The target is a DUF3301 domain-containing protein from Corallincola. Its binding site pairs one face of a helix with neighbouring strands and loops, and the binder is a nanobody.

Target sequence: MYIDLGSFSWLILLFVIGGYWWRAREVKELALKAARAHCEQMNVQLLDYSTYQQRLRIKRGSDGKLHLLRTFQFEFSSMGEDRYLGKIEMLGKRMQHIELAPHRI

Starting nanobody: QVQLQESGGGLVQSGGSLRLSCAASRNDAYFFVVGWYRQAPGNQRELVASIDSNGGTYYVDSVKGRFTISRDIAENTVYLQMNSLNPEDTAVYYCKGYTVEDGKLNEYWGKGTQVTVSS

Backbone model:
């Protein structure tokens, strides 16, 4: 009994796909934590269910290696009924940029 | 390892001014938001002012118009200009900043600087 090449290839593919999705969830959770901290310190309300990955790119980091650049978009409220956009750029597991759109306080 | 260091505290008469500084030990640490907190004796620590990496600011109502927060990106330093001080502003002032490095959200506090406003 042996594992044929086709079956082994499918197992490898599943691990690669699963690893990609696991890494994406880790980075999203990290981005959400950072957005929450940012919003708390700027005295605005993060709308928790609004965070999603908007964009995926490849970018060379400061270490000279290629990393995935994930852009997340989230919503926050300054007055309770208004909604404004924020963006986070994550280079791998490191934040490159975070911004809140101009908002009324 | 990154540390935040406050400076500029002291004793000042009512109506006077002080400028607090919060300097990061590394210029390459990206603090995406930095804030000043204060804690008077017997009270909980409260947010006073904050600034993000894009120049957005927040002030608690009690200090609006009297305090100005700013940052020097090149020196990785955040300033709190405190004008028209009154005895109610007497507290230990702390700075807090956040980074995202090494796969985690990092929270840093300074050790605090005493500000005393005499009547």
């Amino acid at each position: 009994m042996y594992i044929d090449l086709g079956s082994f290839s499918w197992l490898i593919l599943l691990f690669v796909i699963g690893g990609y999705w696991w890494r994406a969830r880790e980075v999203k959770e990290l981005a959400l934590k950072a957005a929450r901290a940012h919003c708390e310190q700027m005295n605005v309300q993060l709308l928790d269910y609004s965070t999603y990955q908007q964009r995926l790119r490849i970018k060379r980091g400061s270490d000279g290696k290629l990393h995935l650049l994930r852009t997340f978009q989230f919503e926050f409220s300054s007055m309770g009924e208004d909604r404004y956009l924020g963006k986070i750029e994550m280079l791998g597991k490191r934040m490159q940029h975070i911004e809140l759109a101009p908002h009324r306080i | 390892q990154v540390q935040l260091q406050e400076s500029g505290g002291g004793l000042v008469q009512s109506g006077g001014s002080l400028r607090l500084s919060c300097a990061a030990s590394r210029n390459d640490a990206y603090f995406f938001v930095v804030g000043w907190y204060r804690q008077a004796p017997g009270n909980q620590r409260e947010l006073v002012a904050s600034i993000d990496s894009n120049g957005g600011t927040y002030y608690v109502d009690s200090v609006k118009g009297r305090f100005t927060i700013s940052r020097d990106i090149a020196e990785n330093t955040v300033y709190l200009q405190m004008n028209s001080l009154n005895p109610e502003d007497t507290a230990v002032y702390y700075c807090k900043g956040y980074t995202v490095e090494d796969g985690k959200l990092n929270e840093y506090w300074g050790k605090g600087t005493q500000v005393t406003v005499s009547s």

Every structure and outcome here is computed, and none is measured. Numbering is sequential along each chain, and all mutations are in the binder. The starting design touches the target through its three variable loops (CDR1, CDR2 and CDR3) and framework residue L47. Each mutant is made from the best design so far, the baseline, and compared with it.

The first mutant is Y30S/F32H/G56L. In CDR1, Y30 rests on target M95, and F32 on target A34, H38, M95 and I98. In CDR2, G56 only grazes target M42. With these mutations, the predicted hold on the target tightens. S30 has no stable contact and H32 keeps target M95 and I98, while L56 reaches target M42, L100 and H103. Covering this largely nonpolar patch may outweigh the CDR1 losses, though the three effects cannot be separated. This mutant becomes the baseline.

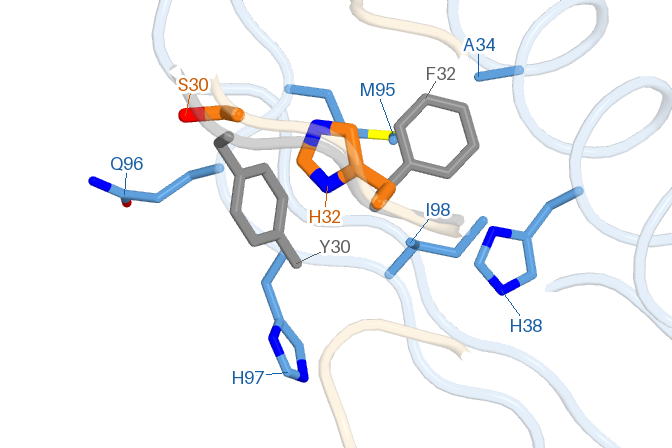
F32H and Y30S near target H38, M95 and I98, with old side chains gray, new ones orange and target residues blue. Only one of the repeated predictions is pictured each time, with dashes for its possible hydrogen bonds; the discussion ignores those that don't recur across predictions.

K96G/G97S/V100T alters CDR3. K96 lies against target Q41, which G97 skims, and V100 contacts target L30 and M95, pairing its backbone with that of M95. The predictions make this mutant a loser for binding. G96 hydrogen-bonds to target Q41 through its backbone and T100 keeps both neighbours, but binder G103 loses its backbone bond to target K93. The loop may fit less well along the target's backbone.

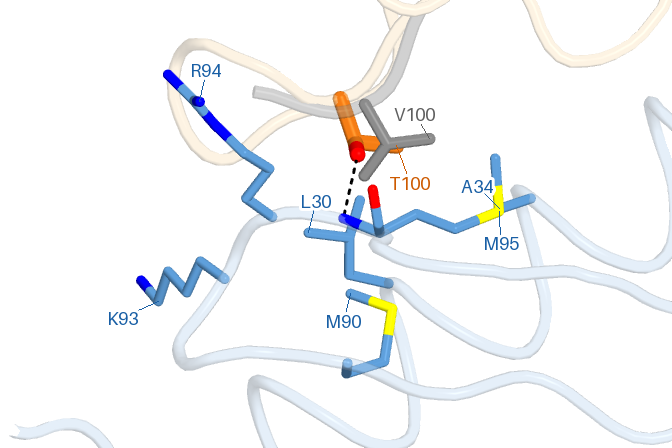
V100T near target L30, K93 and M95.

D52G removes a CDR2 side chain that only brushes target H38 and M42. With it in place, the binder is expected to bind far worse. No reliable binding pose emerges. Such light contacts do not explain the loss, although glycine may make the loop too flexible.

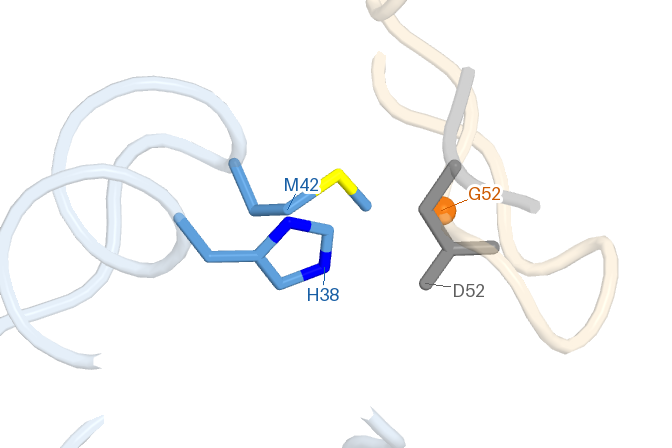
D52G beside target H38 and M42.

N54G/D102G/L105M spans two loops. In CDR2, N54 hydrogen-bonds to the backbone of target I98. In CDR3, D102 grazes target K93, and L105 sits on target K33 and A34. For this mutant, the predicted strength of binding shrinks sharply. The binder cannot be placed with confidence. A lost hydrogen bond and two flexible glycines are possible causes, but no mutation is isolated.

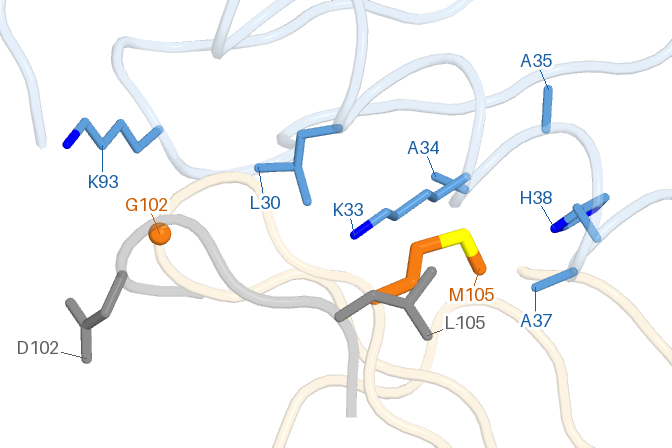
L105M and D102G overlaid on the baseline pose, near target K33, A34 and K93.

Y98S/V100D/L105F changes the contact face of CDR3. Y98 lies against target A37, H38 and M95 and hydrogen-bonds to that histidine. V100 touches target L30 and M95, and L105 target K33 and A34. With these mutations, the modelled hold loosens greatly, and no convincing complex forms. Removing a ring and putting a charge against nonpolar side chains could each be costly.

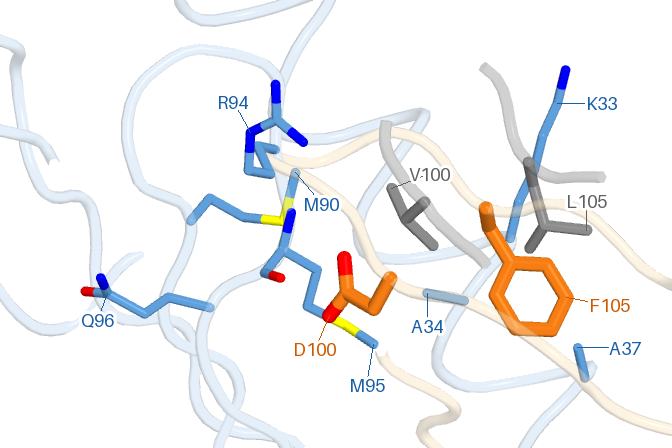
L105F and V100D overlaid on the baseline pose, near target K33, A34 and M95.

L56F enlarges the CDR2 leucine that covers target M42, L100 and H103. It counts as a loser for predicted binding. The phenylalanine gives up those partners and meets target P102 instead, suggesting that a rigid ring cannot settle where the branched leucine fits.

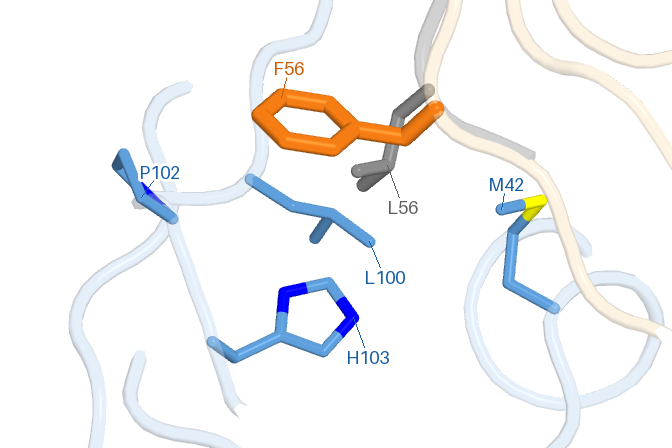
L56F among target M42, L100, P102 and H103.

Y98F removes the hydroxyl through which the CDR3 tyrosine bonds to target H38. With it in place, the binder is expected to bind about the same. The ring still contacts target A37, H38 and M95 and adds A34, so its packing appears to matter more than the hydrogen bond. The baseline keeps tyrosine.

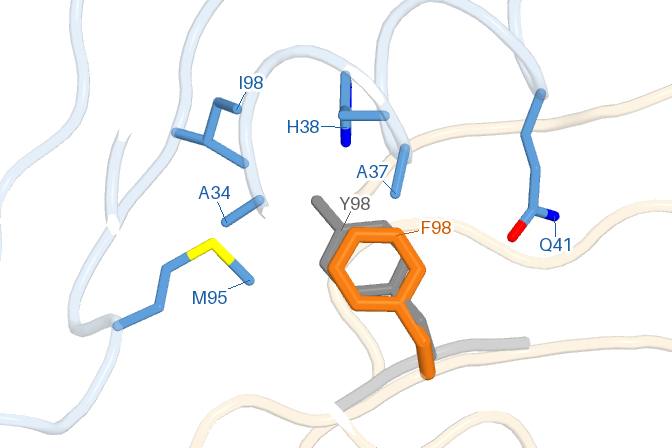
Y98F near target A34, A37, H38 and M95.

Y98K replaces the same ring, lodged between the target's helix and its M95, with a flexible, charged chain. For this mutant, computed binding strength falls steeply, and no dependable pose is found. Lysine probably pays to shed water in this largely nonpolar spot while supplying no flat packing surface.

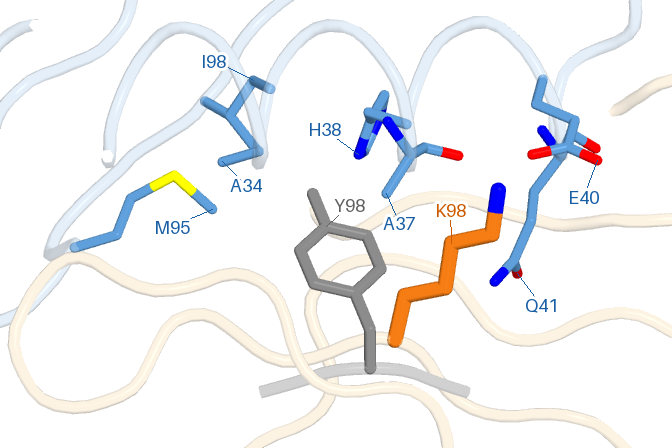
Y98K overlaid on the baseline pose, near target A37, H38 and M95.

Y98N puts a small, neutral amide where tyrosine spans target A37, H38 and M95. With it, the predicted hold loosens. The binder still docks, but N98 only skims target A37 and Q41. Asparagine seems too short to fill the space, though less disruptive than lysine.

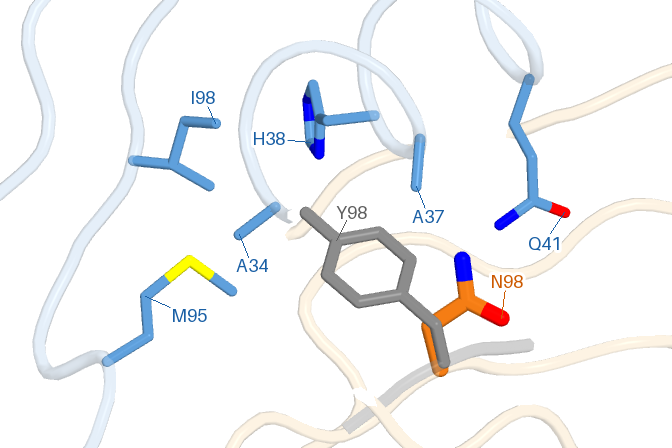
Y98N near target A37, H38, Q41 and M95.

H32K changes the CDR1 histidine lying on target M95 and I98. It is a heavy loser for predicted binding, and the model settles on no trustworthy arrangement. These two hydrophobic strand residues likely suit a mostly neutral ring better than a charged chain.

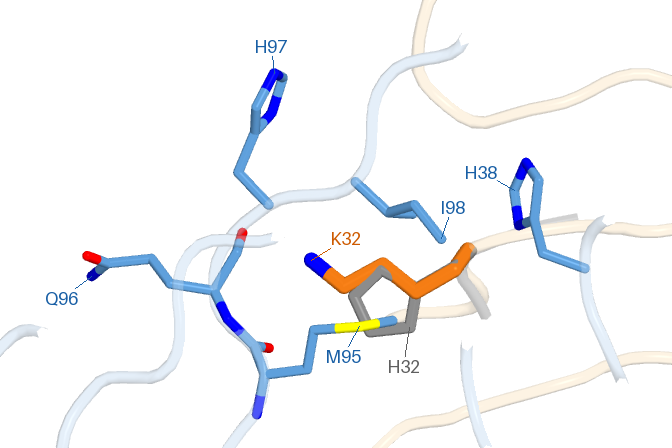
H32K overlaid on the baseline pose, near target M95 and I98.

V33Q/L56D/G97L involves all three loops. V33 nestles against target H38, Q41 and M42, L56 covers target M42, L100 and H103, and G97 brushes target Q41. With these mutations in place, the binder is expected to bind far worse, and its position is unresolved. Polar groups around target M42, crowding near target Q41, or both may be responsible.

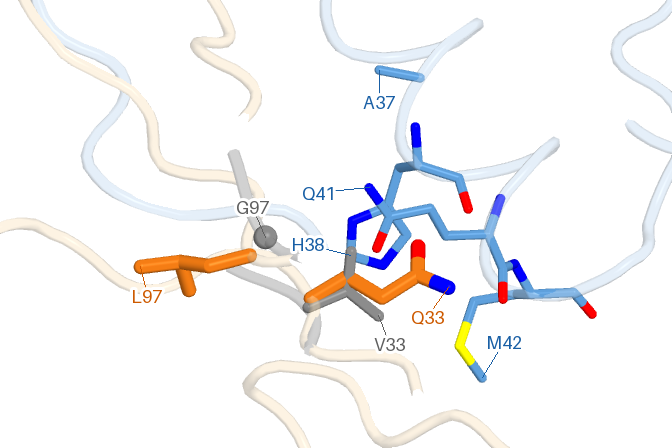
V33Q and G97L overlaid on the baseline pose, near target H38, Q41 and M42.

In H32F/N54D/L105P, the original histidine contacts target M95 and I98, the asparagine bonds to the backbone of target I98, and the leucine touches target K33 and A34. For this mutant, predicted binding strength shrinks drastically, leaving no reliable pose. Phenylalanine was accommodated in the starting design, so suspicion falls more on aspartate, whose side chain cannot donate a hydrogen bond, and proline, which constrains the backbone.

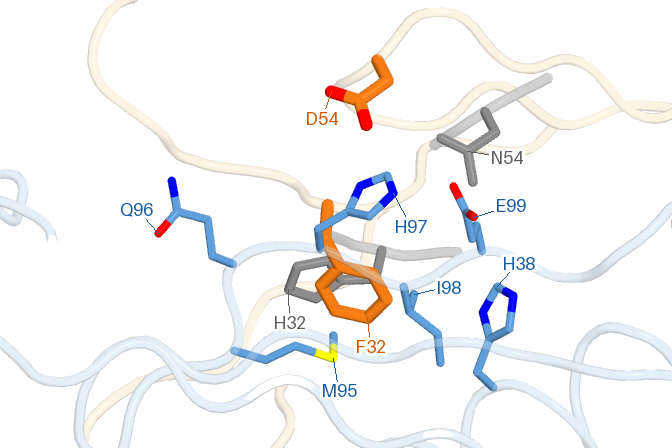
H32F and N54D near target M95, I98 and E99.

L105F, now on its own, enlarges the CDR3 leucine resting on target K33 and A34. With it, the predicted hold tightens. F105 keeps both contacts and extends to target A37, while binder Y98 gains target A34 and the backbone of binder K96 bonds to target Q41. The small alanines probably leave room for a broad ring to lie on the helix. The loss with Y98S/V100D/L105F thus points to its other mutations. L105F joins the baseline.

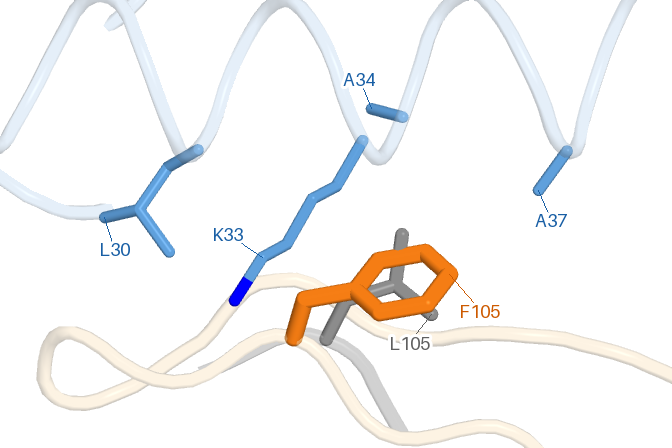
L105F beside target L30, K33, A34 and A37.

H32L offers a branched hydrophobic chain where histidine meets target M95 and I98. By prediction, it is a severe loser for binding. L32 makes no lasting contact, and binder V33 loses target M42. Hydrophobicity alone seems insufficient here; taken with H32K, the result suggests a need for a flat ring.

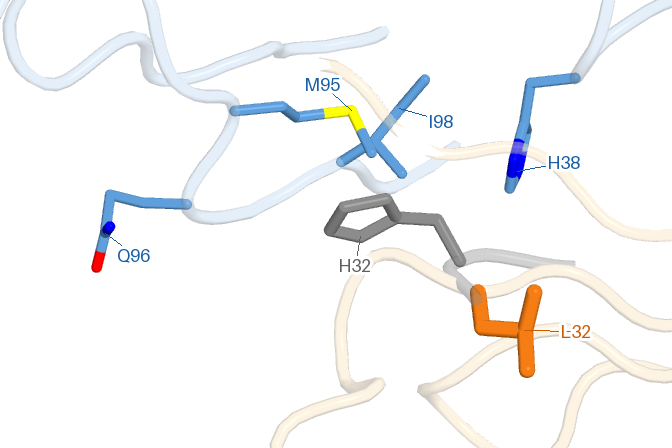
H32L near target H38, M95 and I98.

T57Y enlarges a CDR2 residue that lightly touches target M42 and I105. With it in place, the binder is expected to bind about as well as before. Tyrosine merely grazes target M42, so the position appears peripheral. The baseline keeps threonine.

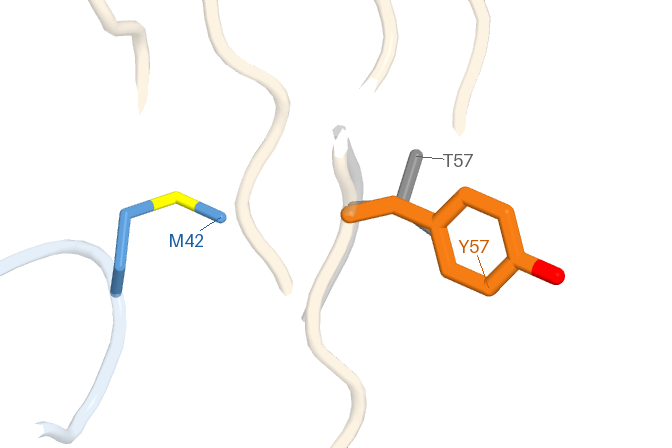
T57Y beside target M42.

F105P replaces the ring covering target K33, A34 and A37. For this mutant, modelled binding strength drops sharply, and no credible complex emerges. Proline offers much less surface to the helix and may also distort CDR3.

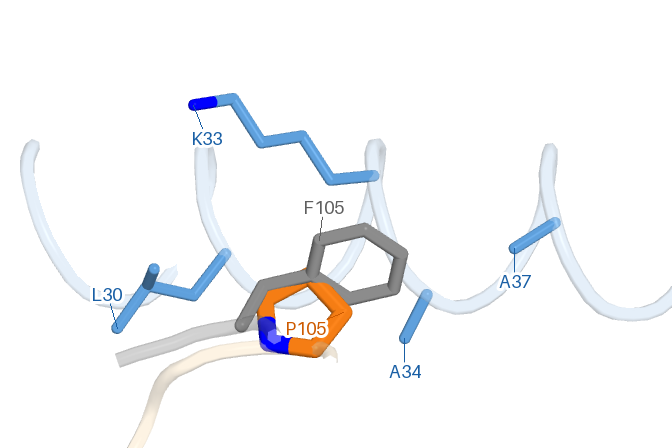
F105P near target K33, A34 and A37.

S30R/H32F/F105P combines that mutation with changes in CDR1. S30 has no regular partner, H32 rests on target M95 and I98, and F105 lies on the target helix. With these mutations, the predicted hold loosens greatly. R30 bonds to the backbone of target Q96, and F32 adds a contact with that residue. However, P105 only skims target L30 and K33, and binder Y98 loses target H38. Gains on the strand apparently cannot repay losses on the helix.

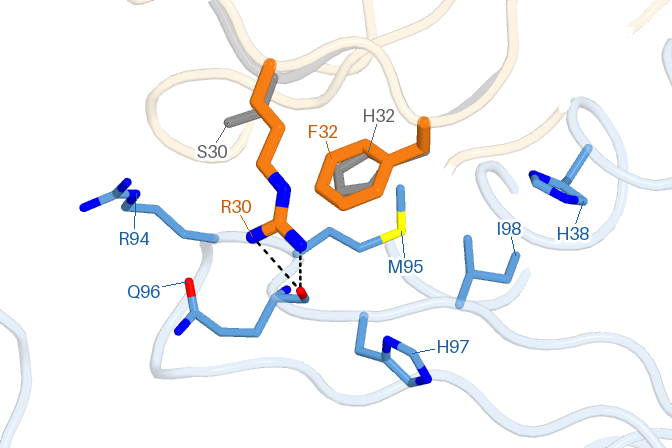
H32F and S30R near target M95, Q96 and I98.

G35D/S53T/Y98M alters two marginal contacts and an extensive one. G35 in CDR1 brushes target Q41, S53 in CDR2 brushes target I98, and Y98 spans target A34, A37, H38 and M95. This mutant is a heavy loser for computed binding, with no dependable pose. Losing the ring or adding a charge near the interface could explain it, but the effects are not separated.

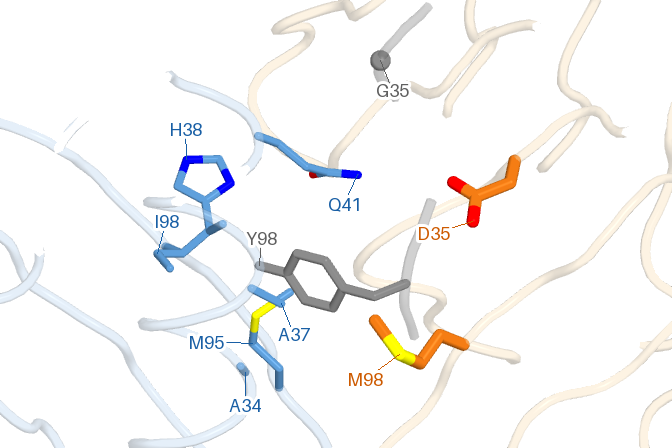
Y98M and G35D near target A37, H38, Q41 and M95.

L56R/Y98D/E101D changes the leucine on target M42 and L100, the tyrosine between the target's helix and strand, and a CDR3 glutamate grazing target K93 and R94. With these in place, the binder is expected to bind far worse. R56 shifts to target P102, D98 trades the ring's packing for a hydrogen bond to target Q41, and D101 remains marginal. Replacing two packing residues with charges is the likely cost.

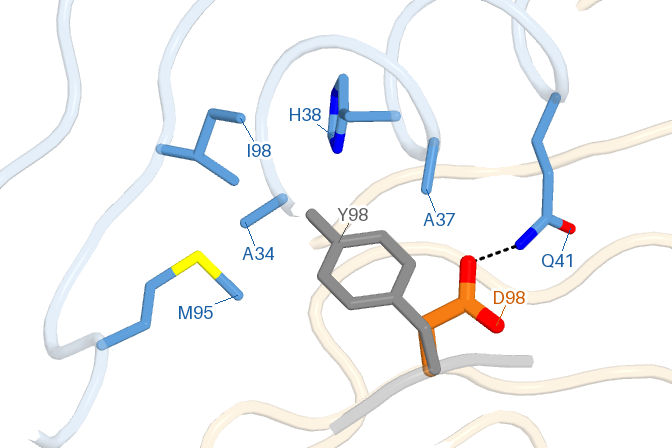
Y98D near target A37, H38, Q41 and M95.

The best design overall is Y30S/F32H/G56L/L105F. It is predicted to bind better than the start, and its interface is modelled with moderate confidence.

Final nanobody: QVQLQESGGGLVQSGGSLRLSCAASRNDASFHVVGWYRQAPGNQRELVASIDSNGLTYYVDSVKGRFTISRDIAENTVYLQMNSLNPEDTAVYYCKGYTVEDGKFNEYWGKGTQVTVSS

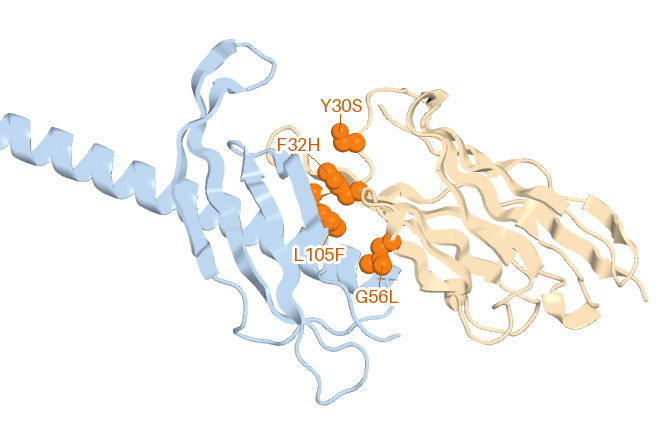
The final complex, with the target pale blue, the binder pale orange and side chains that differ from the start as orange spheres.

For this target, the predictions favor well-fitted, uncharged side chains over the helix and adjoining strand. Binder position 98 wants an aromatic ring, tyrosine or phenylalanine, between the target's helix and its M95. Position 105 prefers phenylalanine to leucine over target K33, A34 and A37. Position 32 appears to need a ring against target M95 and I98, with histidine far ahead of leucine or lysine. Position 56 prefers leucine to phenylalanine beside target M42 and L100.

Around these, the best design retains binder V33 and V100 for packing, hydrogen bonds from binder S50, N54 and Y58, and a salt bridge from binder K96 to target E40. Its CDR3 backbone also pairs with target K93 and M95, though none of these features is tested alone. The predictions favor keeping binder D52 over glycine despite its modest contact, and avoiding charge at binder positions 32 and 98, a short polar side chain at 98, and proline at 105.